Fitting a minibinder to a polyketide cyclase

An isoleucine on a helix of a polyketide cyclase from Endozoicomonas sits in the middle of the site considered here, among leucine, methionine and phenylalanine side chains and near some proline-bearing loops. The starting design is a 64-residue minibinder with two helices, the second of which supplies most of the contacts.

Target sequence: MSSEISAQVIINLSLEQSWDKLKDYTLSPNYVPNLTHCEIHEGPSEGVGASRRVYQKNGQYLDETIIHWQEQQGFIMRLHKGDKVAPPFKEANFRYKIKAVGEQTELTTTMTYELGGGLFGKLMDRLLFRLIVKGMVKKIAGNLKSFYETGKSANPVMNSH

Starting binder: MTRDERRVERLRSIRRRARRLRRRMRRHPGRYSEEDHEVVEFLLNLVNTQLSELGADDDDDDDD

In silico complex, binder last:
């Protein structure tokens, strides 16, 4: 059973400007909460197969590998930890999609995931889990908008001091 | 109460429930799988991250 959760924002940049920033696979620590830095894995730096390791403040990491790429439209990343799907998921993907809206850009961030049938099937409301994930998906979109428009990172260490 | 204050209160409530569950799981290791622990830890990480983004990352108490 899979879930899909999205959020949308309008970025006050042209599509071309937004795409130039989005395709730079090194920038996510500036807008994804709780990240400190990332390392690009050997291989392509954009397009299908581009892969990065993002590190959290607690030292844990997640790998993000592009599995679908549409020039000037966005990409989908598989979320994994080494050879395994990112815990606790059976499947987990994240999509950035952009399109022109007049002189501006509409960004849609989407998390697609499947949980196993364990604890959440018996003890916790799946709707509650979805609401918490929605909060994160929405925050990523908002932080990204702010970073693209102002250059100011959501990660204070990344702001040029 | 503002929208942000309601959201913080809701997140703190969820955090309390999840910490209570984690504590119960630690007391009964034969009842809960490693996958159950991963789900709870993931939820707590997201809740704490969202609280931090709202400026409510006060003392992140352990479940001592």
């Amino acid at each position: 059973m899979s879930s899909e959760i999205s959020a949308q924002v309008i970025i006050n940049l042209s599509l071309e400007q937004s795409w130039d920033k989005l395709k730079d696979y090194t920038l996510s620590p500036n807008y994804v909460p709780n990240l400190t830095h990332c390392e690009i894995h050997e291989g392509p730096s954009e397009g299908v197969g581009a892969s990065r390791r993002v590190y959290q403040k607690n030292g844990q990491y997640l790998d993000e590998t592009i599995i679908h790429w549409q020039e000037q439209q966005g990409f989908i990343m598989r979320l994994h930890k080494g050879d395994k799907v990112a815990p606790p998921f059976k499947e987990a993907n994240f999509r950035y999609k952009i399109k022109a809206v007049g002189e501006q850009t509409e960004l849609t961030t989407t998390m697609t995931y499947e949980l196993g049938g364990g604890l959440f099937g018996k003890l916790m409301d799946r709707l509650l889990f979805r609401l918490i994930v929605k909060g994160m998906v929405k925050k990523i979109a908002g932080n990204l908008k702010s970073f693209y428009e102002t250059g100011k990172s959501a990660n204070p260490v990344m702001n040029s001091h | 109460m503002t929208r942000d204050e309601r959201r913080v209160e809701r997140l703190r409530s969820i955090r309390r429930r999840a910490r209570r569950l984690r504590r119960r799981m630690r007391r009964h290791p034969g009842r809960y799988s490693e996958e159950d622990h991963e789900v709870v830890e993931f939820l707590l990480n997201l809740v704490n991250t969202q609280l931090s983004e709202l400026g409510a990352d006060d003392d992140d108490d352990d479940d001592d």

The structures are computed, as is every verdict on whether binding improves, weakens or holds steady; nothing here is measured. Each candidate makes one substitution in the binder and is compared with the running best, initially the starting design.

What does V47->L do in the binder's second helix? Result: predicted binding is about the same. Valine rests against the target's I132, that central isoleucine, and leucine does too. The extra carbon finds no new partner, and the running best keeps valine.

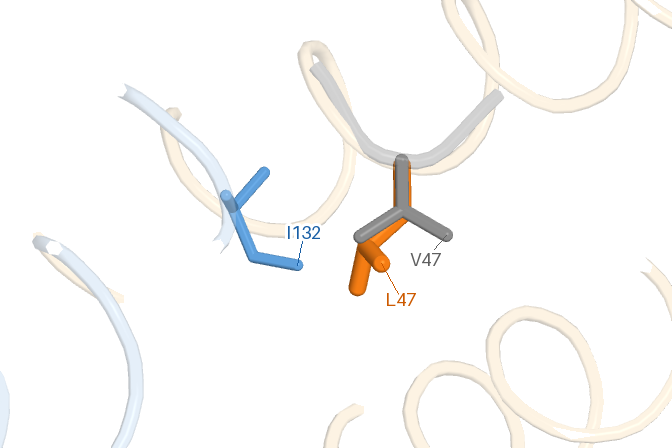
V47->L beside the target's I132, with the old side chain in gray, the new one in orange and target residues in blue. These views use one predicted model apiece and draw its polar contacts as dashes; only those that persist from model to model count as bonds in the text.

How does E53->S fare, near the end of the same helix? Result: the substitution is predicted to be harmless, with no real gain. Glutamate lies against the target's P33 and K139, which the short serine only grazes. Those contacts, and the negative charge near the lysine, seem to count for little. Glutamate stays.

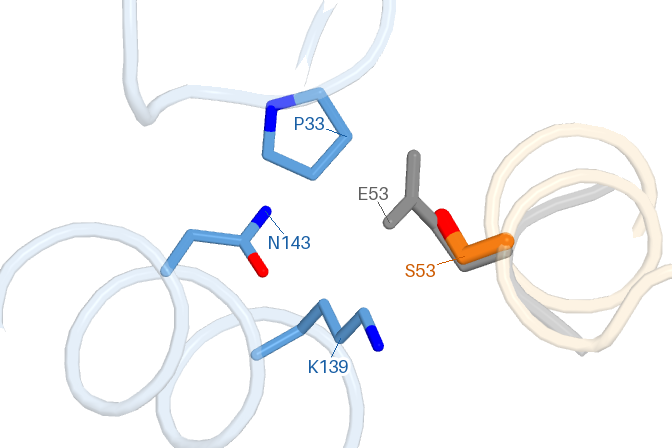
E53->S with the target's P33, K139 and N143.

What about L43->F, in the middle of the second helix? Result: this candidate is predicted to bind worse. Leucine nestles among the target's M124, F129 and I132, while with phenylalanine the complex cannot be modelled reliably. A rigid ring may fit this spot poorly despite being hydrophobic. Leucine stays.

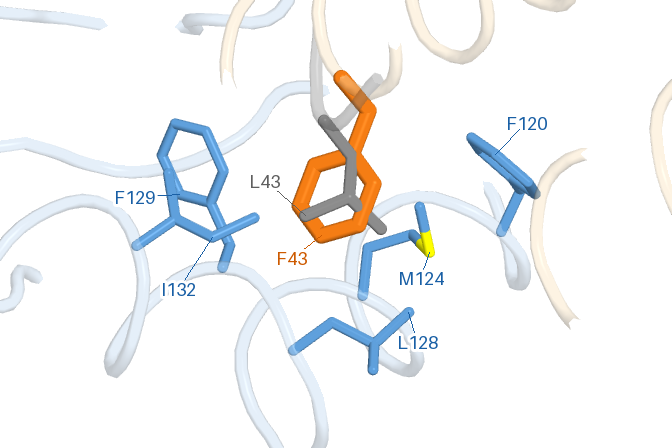
L43->F with the target's M124, F129 and I132.

And L46->F, one turn along? Result: it is a poorer predicted binder. Leucine meets the target's I132, V133 and M136, a nonpolar surface well matched to an aliphatic side chain. The phenylalanine version has no trustworthy placement, so crowding by the ring is only a guess. It is dropped.

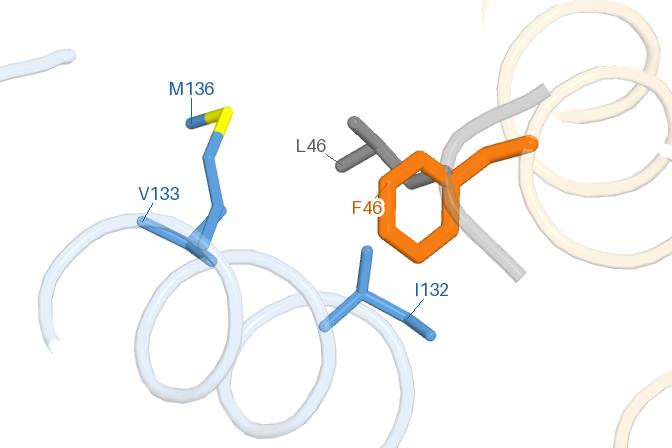
L46->F with the target's I132, V133 and M136.

What happens with L11->Y in the binder's first helix? Result: predicted affinity hardly moves. Leucine just brushes the target's I132, and the longer tyrosine reaches it properly. Other contacts appear around the target's F120 and G117, while the binder's E53 leaves K139. With no net benefit, the running best is unchanged.

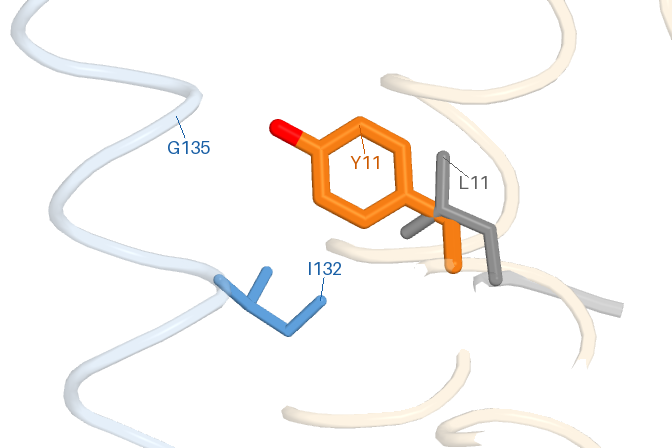
L11->Y with the target's I132 and G135.

How does L43->K turn out? Result: it is expected to reduce affinity. No dependable pose emerges for this candidate. Lysine would bring a positive charge to where leucine meets the target's M124, F129 and I132, none of which can pair with it, and that is a likely cost. Leucine is retained.

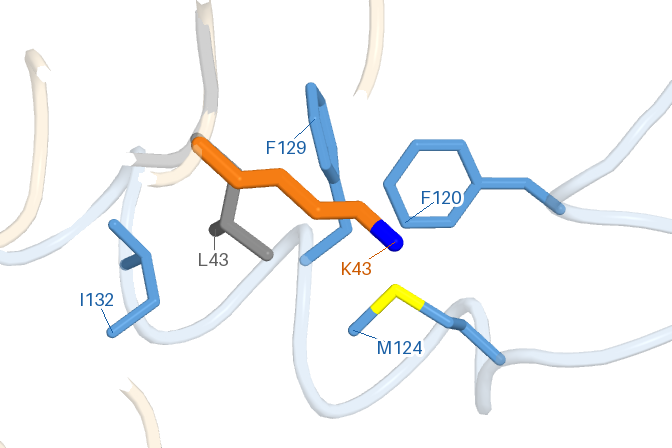
L43->K laid onto the earlier design's pose, with the target's M124, F129 and I132.

What does Q50->D do in the second helix? Result: the substitution is predicted to be harmful. Glutamine hydrogen bonds to the backbone of the target's I132 and lies over G135. Aspartate is shorter, negatively charged and ordinarily unable to donate a hydrogen bond, so it probably cannot take over, though its complex is too uncertain to inspect. Glutamine stays.

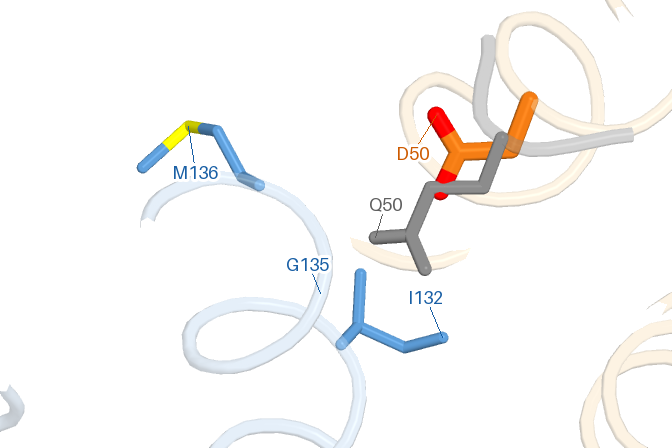
Q50->D with the target's I132, G135 and M136.

What about L21->F in the first helix? Result: predicted binding is essentially level. Leucine skims the target's L123 and M124, whereas phenylalanine settles against M124. Contacts with the target's F120 and G117 appear, but the binder's L46 and T49 lose M136, so gains and losses may cancel. The substitution is not carried forward.

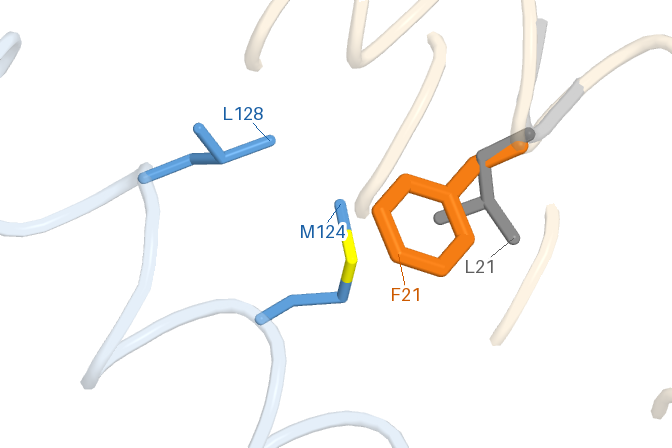
L21->F with the target's M124 and L128, the old binder laid onto the new pose.

How does N45->F fare in the second helix? Result: this candidate is predicted to bind better. Asparagine hardly reaches the target's N34 and Q56, while phenylalanine lies against both. Although these residues are polar, their flat amide groups can sit against a ring, which plausibly extends the buried surface. The binder's D36 also gains a hydrogen bond to the backbone of the target's G118. This becomes the running best.

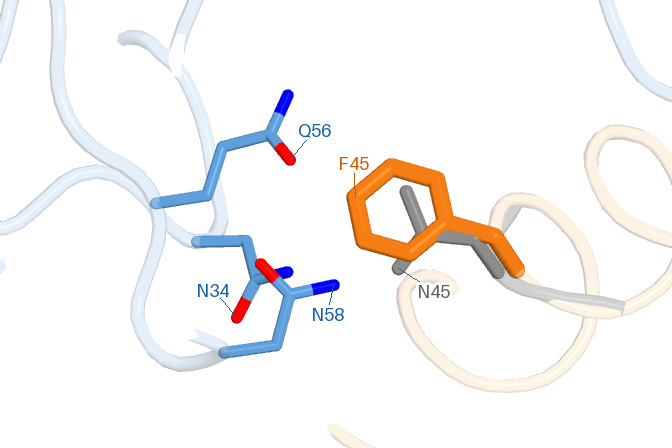
N45->F with the target's N34, Q56 and N58.

What happens with L43->W? Result: the candidate is predicted to bind far worse. In the running best, leucine contacts the target's F129 and I132. Tryptophan keeps both and adds F120 and L123, but the binder shifts, and its I14 comes away from I132. Extra contacts apparently cannot pay for a disturbed fit. With phenylalanine and lysine also faring worse, the position seems to need both modest size and nonpolar character, and leucine remains.

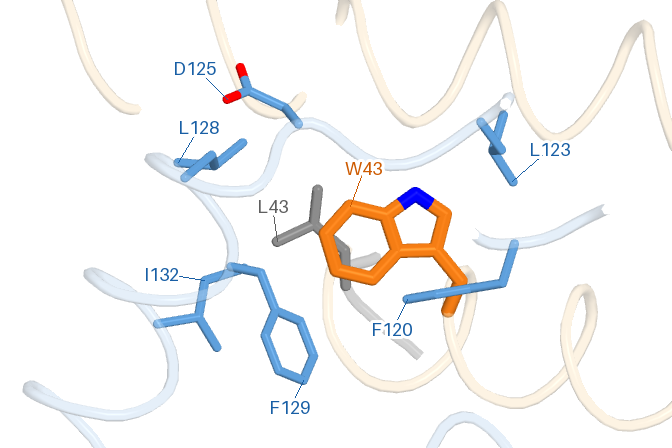
L43->W with the target's F120, L123, F129 and I132.

And Q50->N? Result: it is a poorer predicted binder. Asparagine offers the same amide on a side chain one carbon shorter. It touches the target's I132 but loses glutamine's backbone hydrogen bond and its contacts with G135 and M136, and the binder moves. Since aspartate is equally short and also does worse, reach appears to matter here. Glutamine is kept.

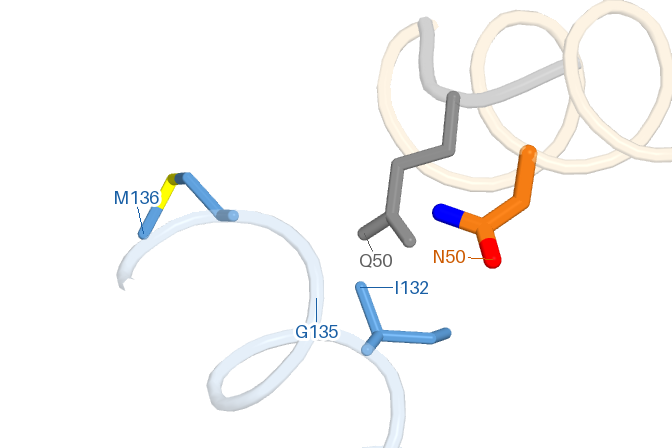
Q50->N with the target's I132, G135 and M136.

What does E35->Y do at the start of the second helix? Result: it is predicted to be neutral. Glutamate touches the target's G117 and hydrogen bonds to its backbone, while tyrosine leans on P87 instead. Aromatic rings pair well with proline, so this may be an even trade. The running best keeps glutamate.

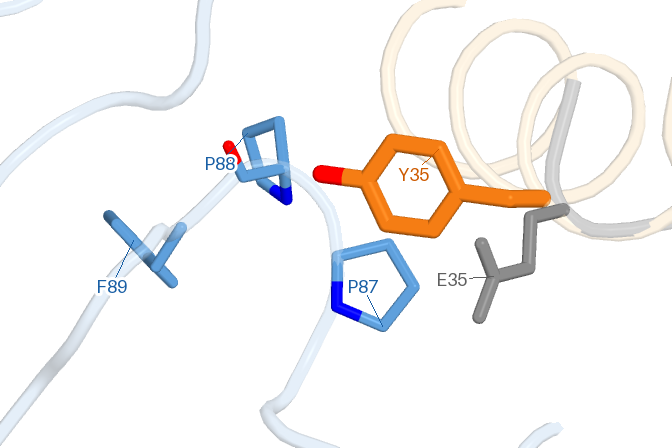
E35->Y with the target's P87, P88 and F89, the old binder laid onto the new pose.

How does L46->I turn out? Result: it is expected to reduce affinity. Leucine spans the target's I132 and M136, but isoleucine reaches only I132, and the binder's T49 loses M136 too. The two side chains have the same atoms and branch at different points. Together with the phenylalanine result, this suggests that the site is particular about shape. Leucine stays.

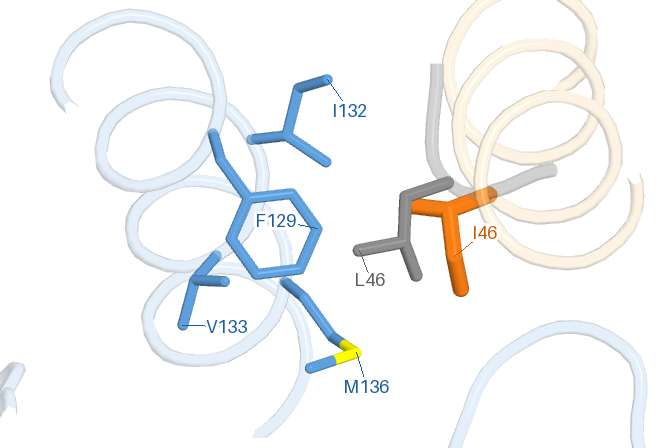
L46->I with the target's I132, V133 and M136.

What about F45->T? Result: this candidate is predicted to bind worse. The ring covers the target's N34 and Q56, whereas threonine only grazes N34, and the binder's D36 loses its hydrogen bond to the target's G118. Like the original asparagine, threonine seems too small to bridge the gap. Phenylalanine is retained.

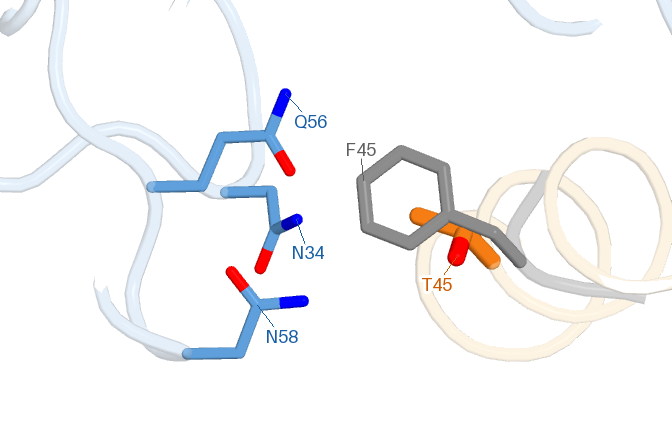
F45->T with the target's N34, Q56 and N58.

How does E38->W fare, early in the second helix? Result: the substitution is predicted to be harmful. Glutamate sits against the target's P88, while tryptophan lies against K81 instead. A ring can stack along a lysine side chain, but these contacts alone do not explain why the exchange is unfavorable. It is dropped.

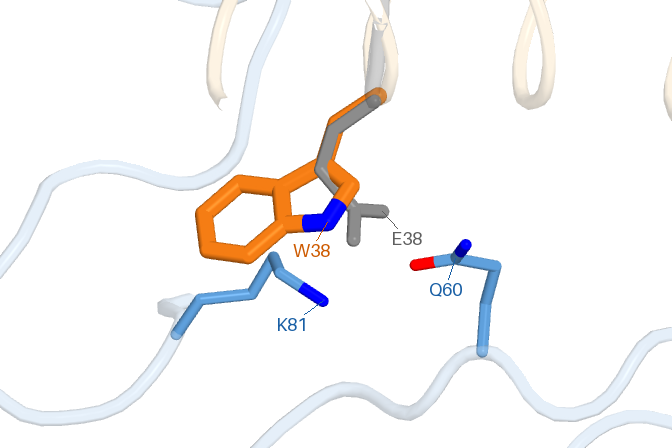
E38->W with the target's Q60 and K81, the old binder laid onto the new pose.

What happens with E53->F? Result: predicted binding gets worse. Phenylalanine gives up glutamate's contact with the target's P33, keeps K139 and reaches N143 and A154. Serine is tolerated here, so losing the charge or the P33 contact is unlikely to be the whole reason. A bulky nonpolar ring may simply suit this fairly polar edge poorly. Glutamate stays.

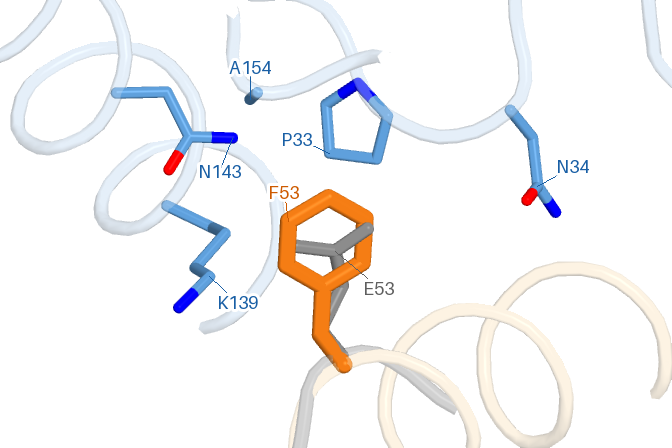
E53->F with the target's P33, K139, N143 and A154.

What does V39->I do in the second helix? Result: it is expected to enhance affinity. In the running best, valine meets the target's P88, L115 and F129. Isoleucine holds on to these and extends to F120 and M124, while the binder's M25 and Y32 also close on F120. One added carbon probably fills spare room in this hydrophobic hollow. The hydrogen bond from the binder's D36 to the target's G118 disappears, so it seems dispensable. This is the new running best.

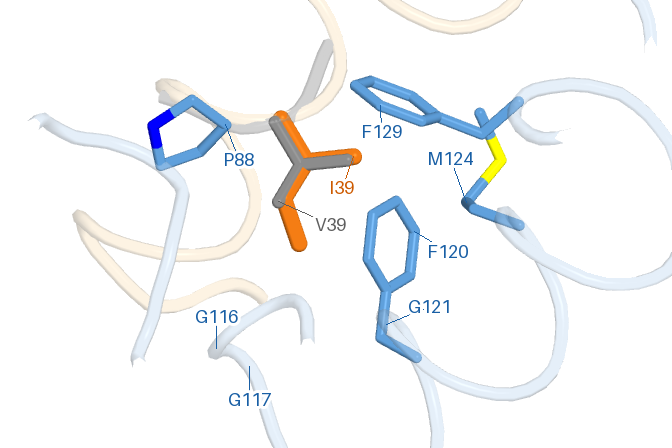
V39->I with the target's P88, F120, M124 and F129.

And R7->W, early in the first helix? Result: the substitution is predicted to be helpful. Arginine holds a positive charge close to the target's K138, which is also positive. Tryptophan removes that pairing and rests on the target's L131, which the binder's R10 now touches as well. Relief of repulsion and new hydrophobic contact may both contribute, and this candidate cannot separate them. It becomes the running best.

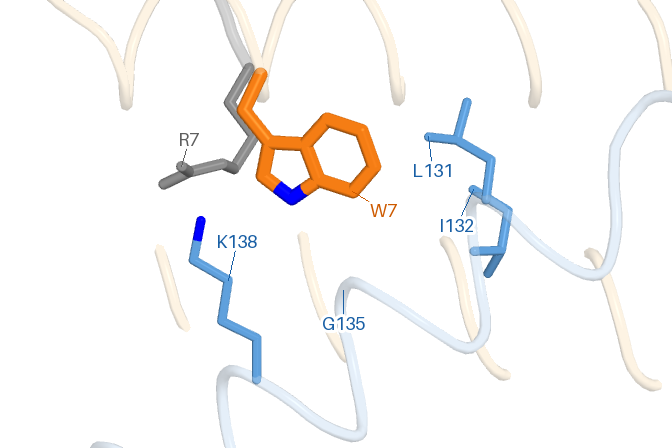
R7->W with the target's L131, I132 and K138.

The best design overall combines N45->F, V39->I and R7->W. It is predicted to bind far better than the starting design, and its interface is modelled with confidence.

Final binder: MTRDERWVERLRSIRRRARRLRRRMRRHPGRYSEEDHEIVEFLLFLVNTQLSELGADDDDDDDD

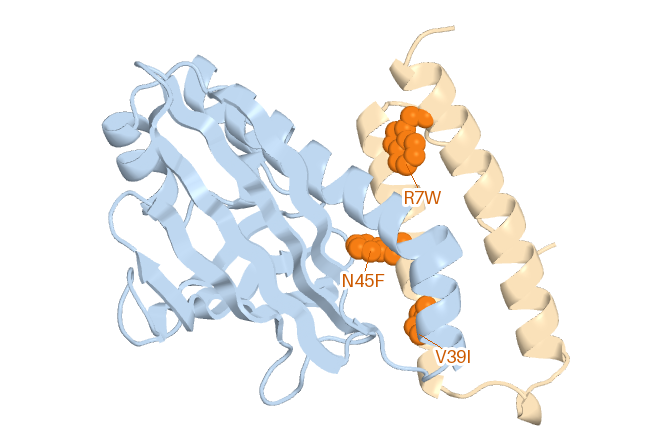
The whole final complex, with the target in pale blue, the binder in pale orange and the side chains that differ from the start as orange spheres.

Against this target, the predictions favor a closely fitted aliphatic core on the binder's second helix: isoleucine at 39 for the hollow around the target's F120, M124 and F129, leucine at 43 against F129 and I132, and leucine at 46 against I132 and M136. Glutamine at binder position 50 has the length to hydrogen bond to the target's I132 backbone. The binder's F42 sits on the target's P88, F89 and F129, though no substitution tests it.

Around that core, the predictions favor aromatic side chains at binder position 45, over the target's N34 and Q56, and at 7, against L131 and in place of a positive charge near K138. Binder positions 11, 21, 35 and 47 accept the alternatives tried without a predicted gain, as does 53 with serine. The changes to avoid are rings at 43 or 46, lysine at 43, isoleucine at 46, shorter side chains at 50, small polar ones at 45, tryptophan at 38 and phenylalanine at 53.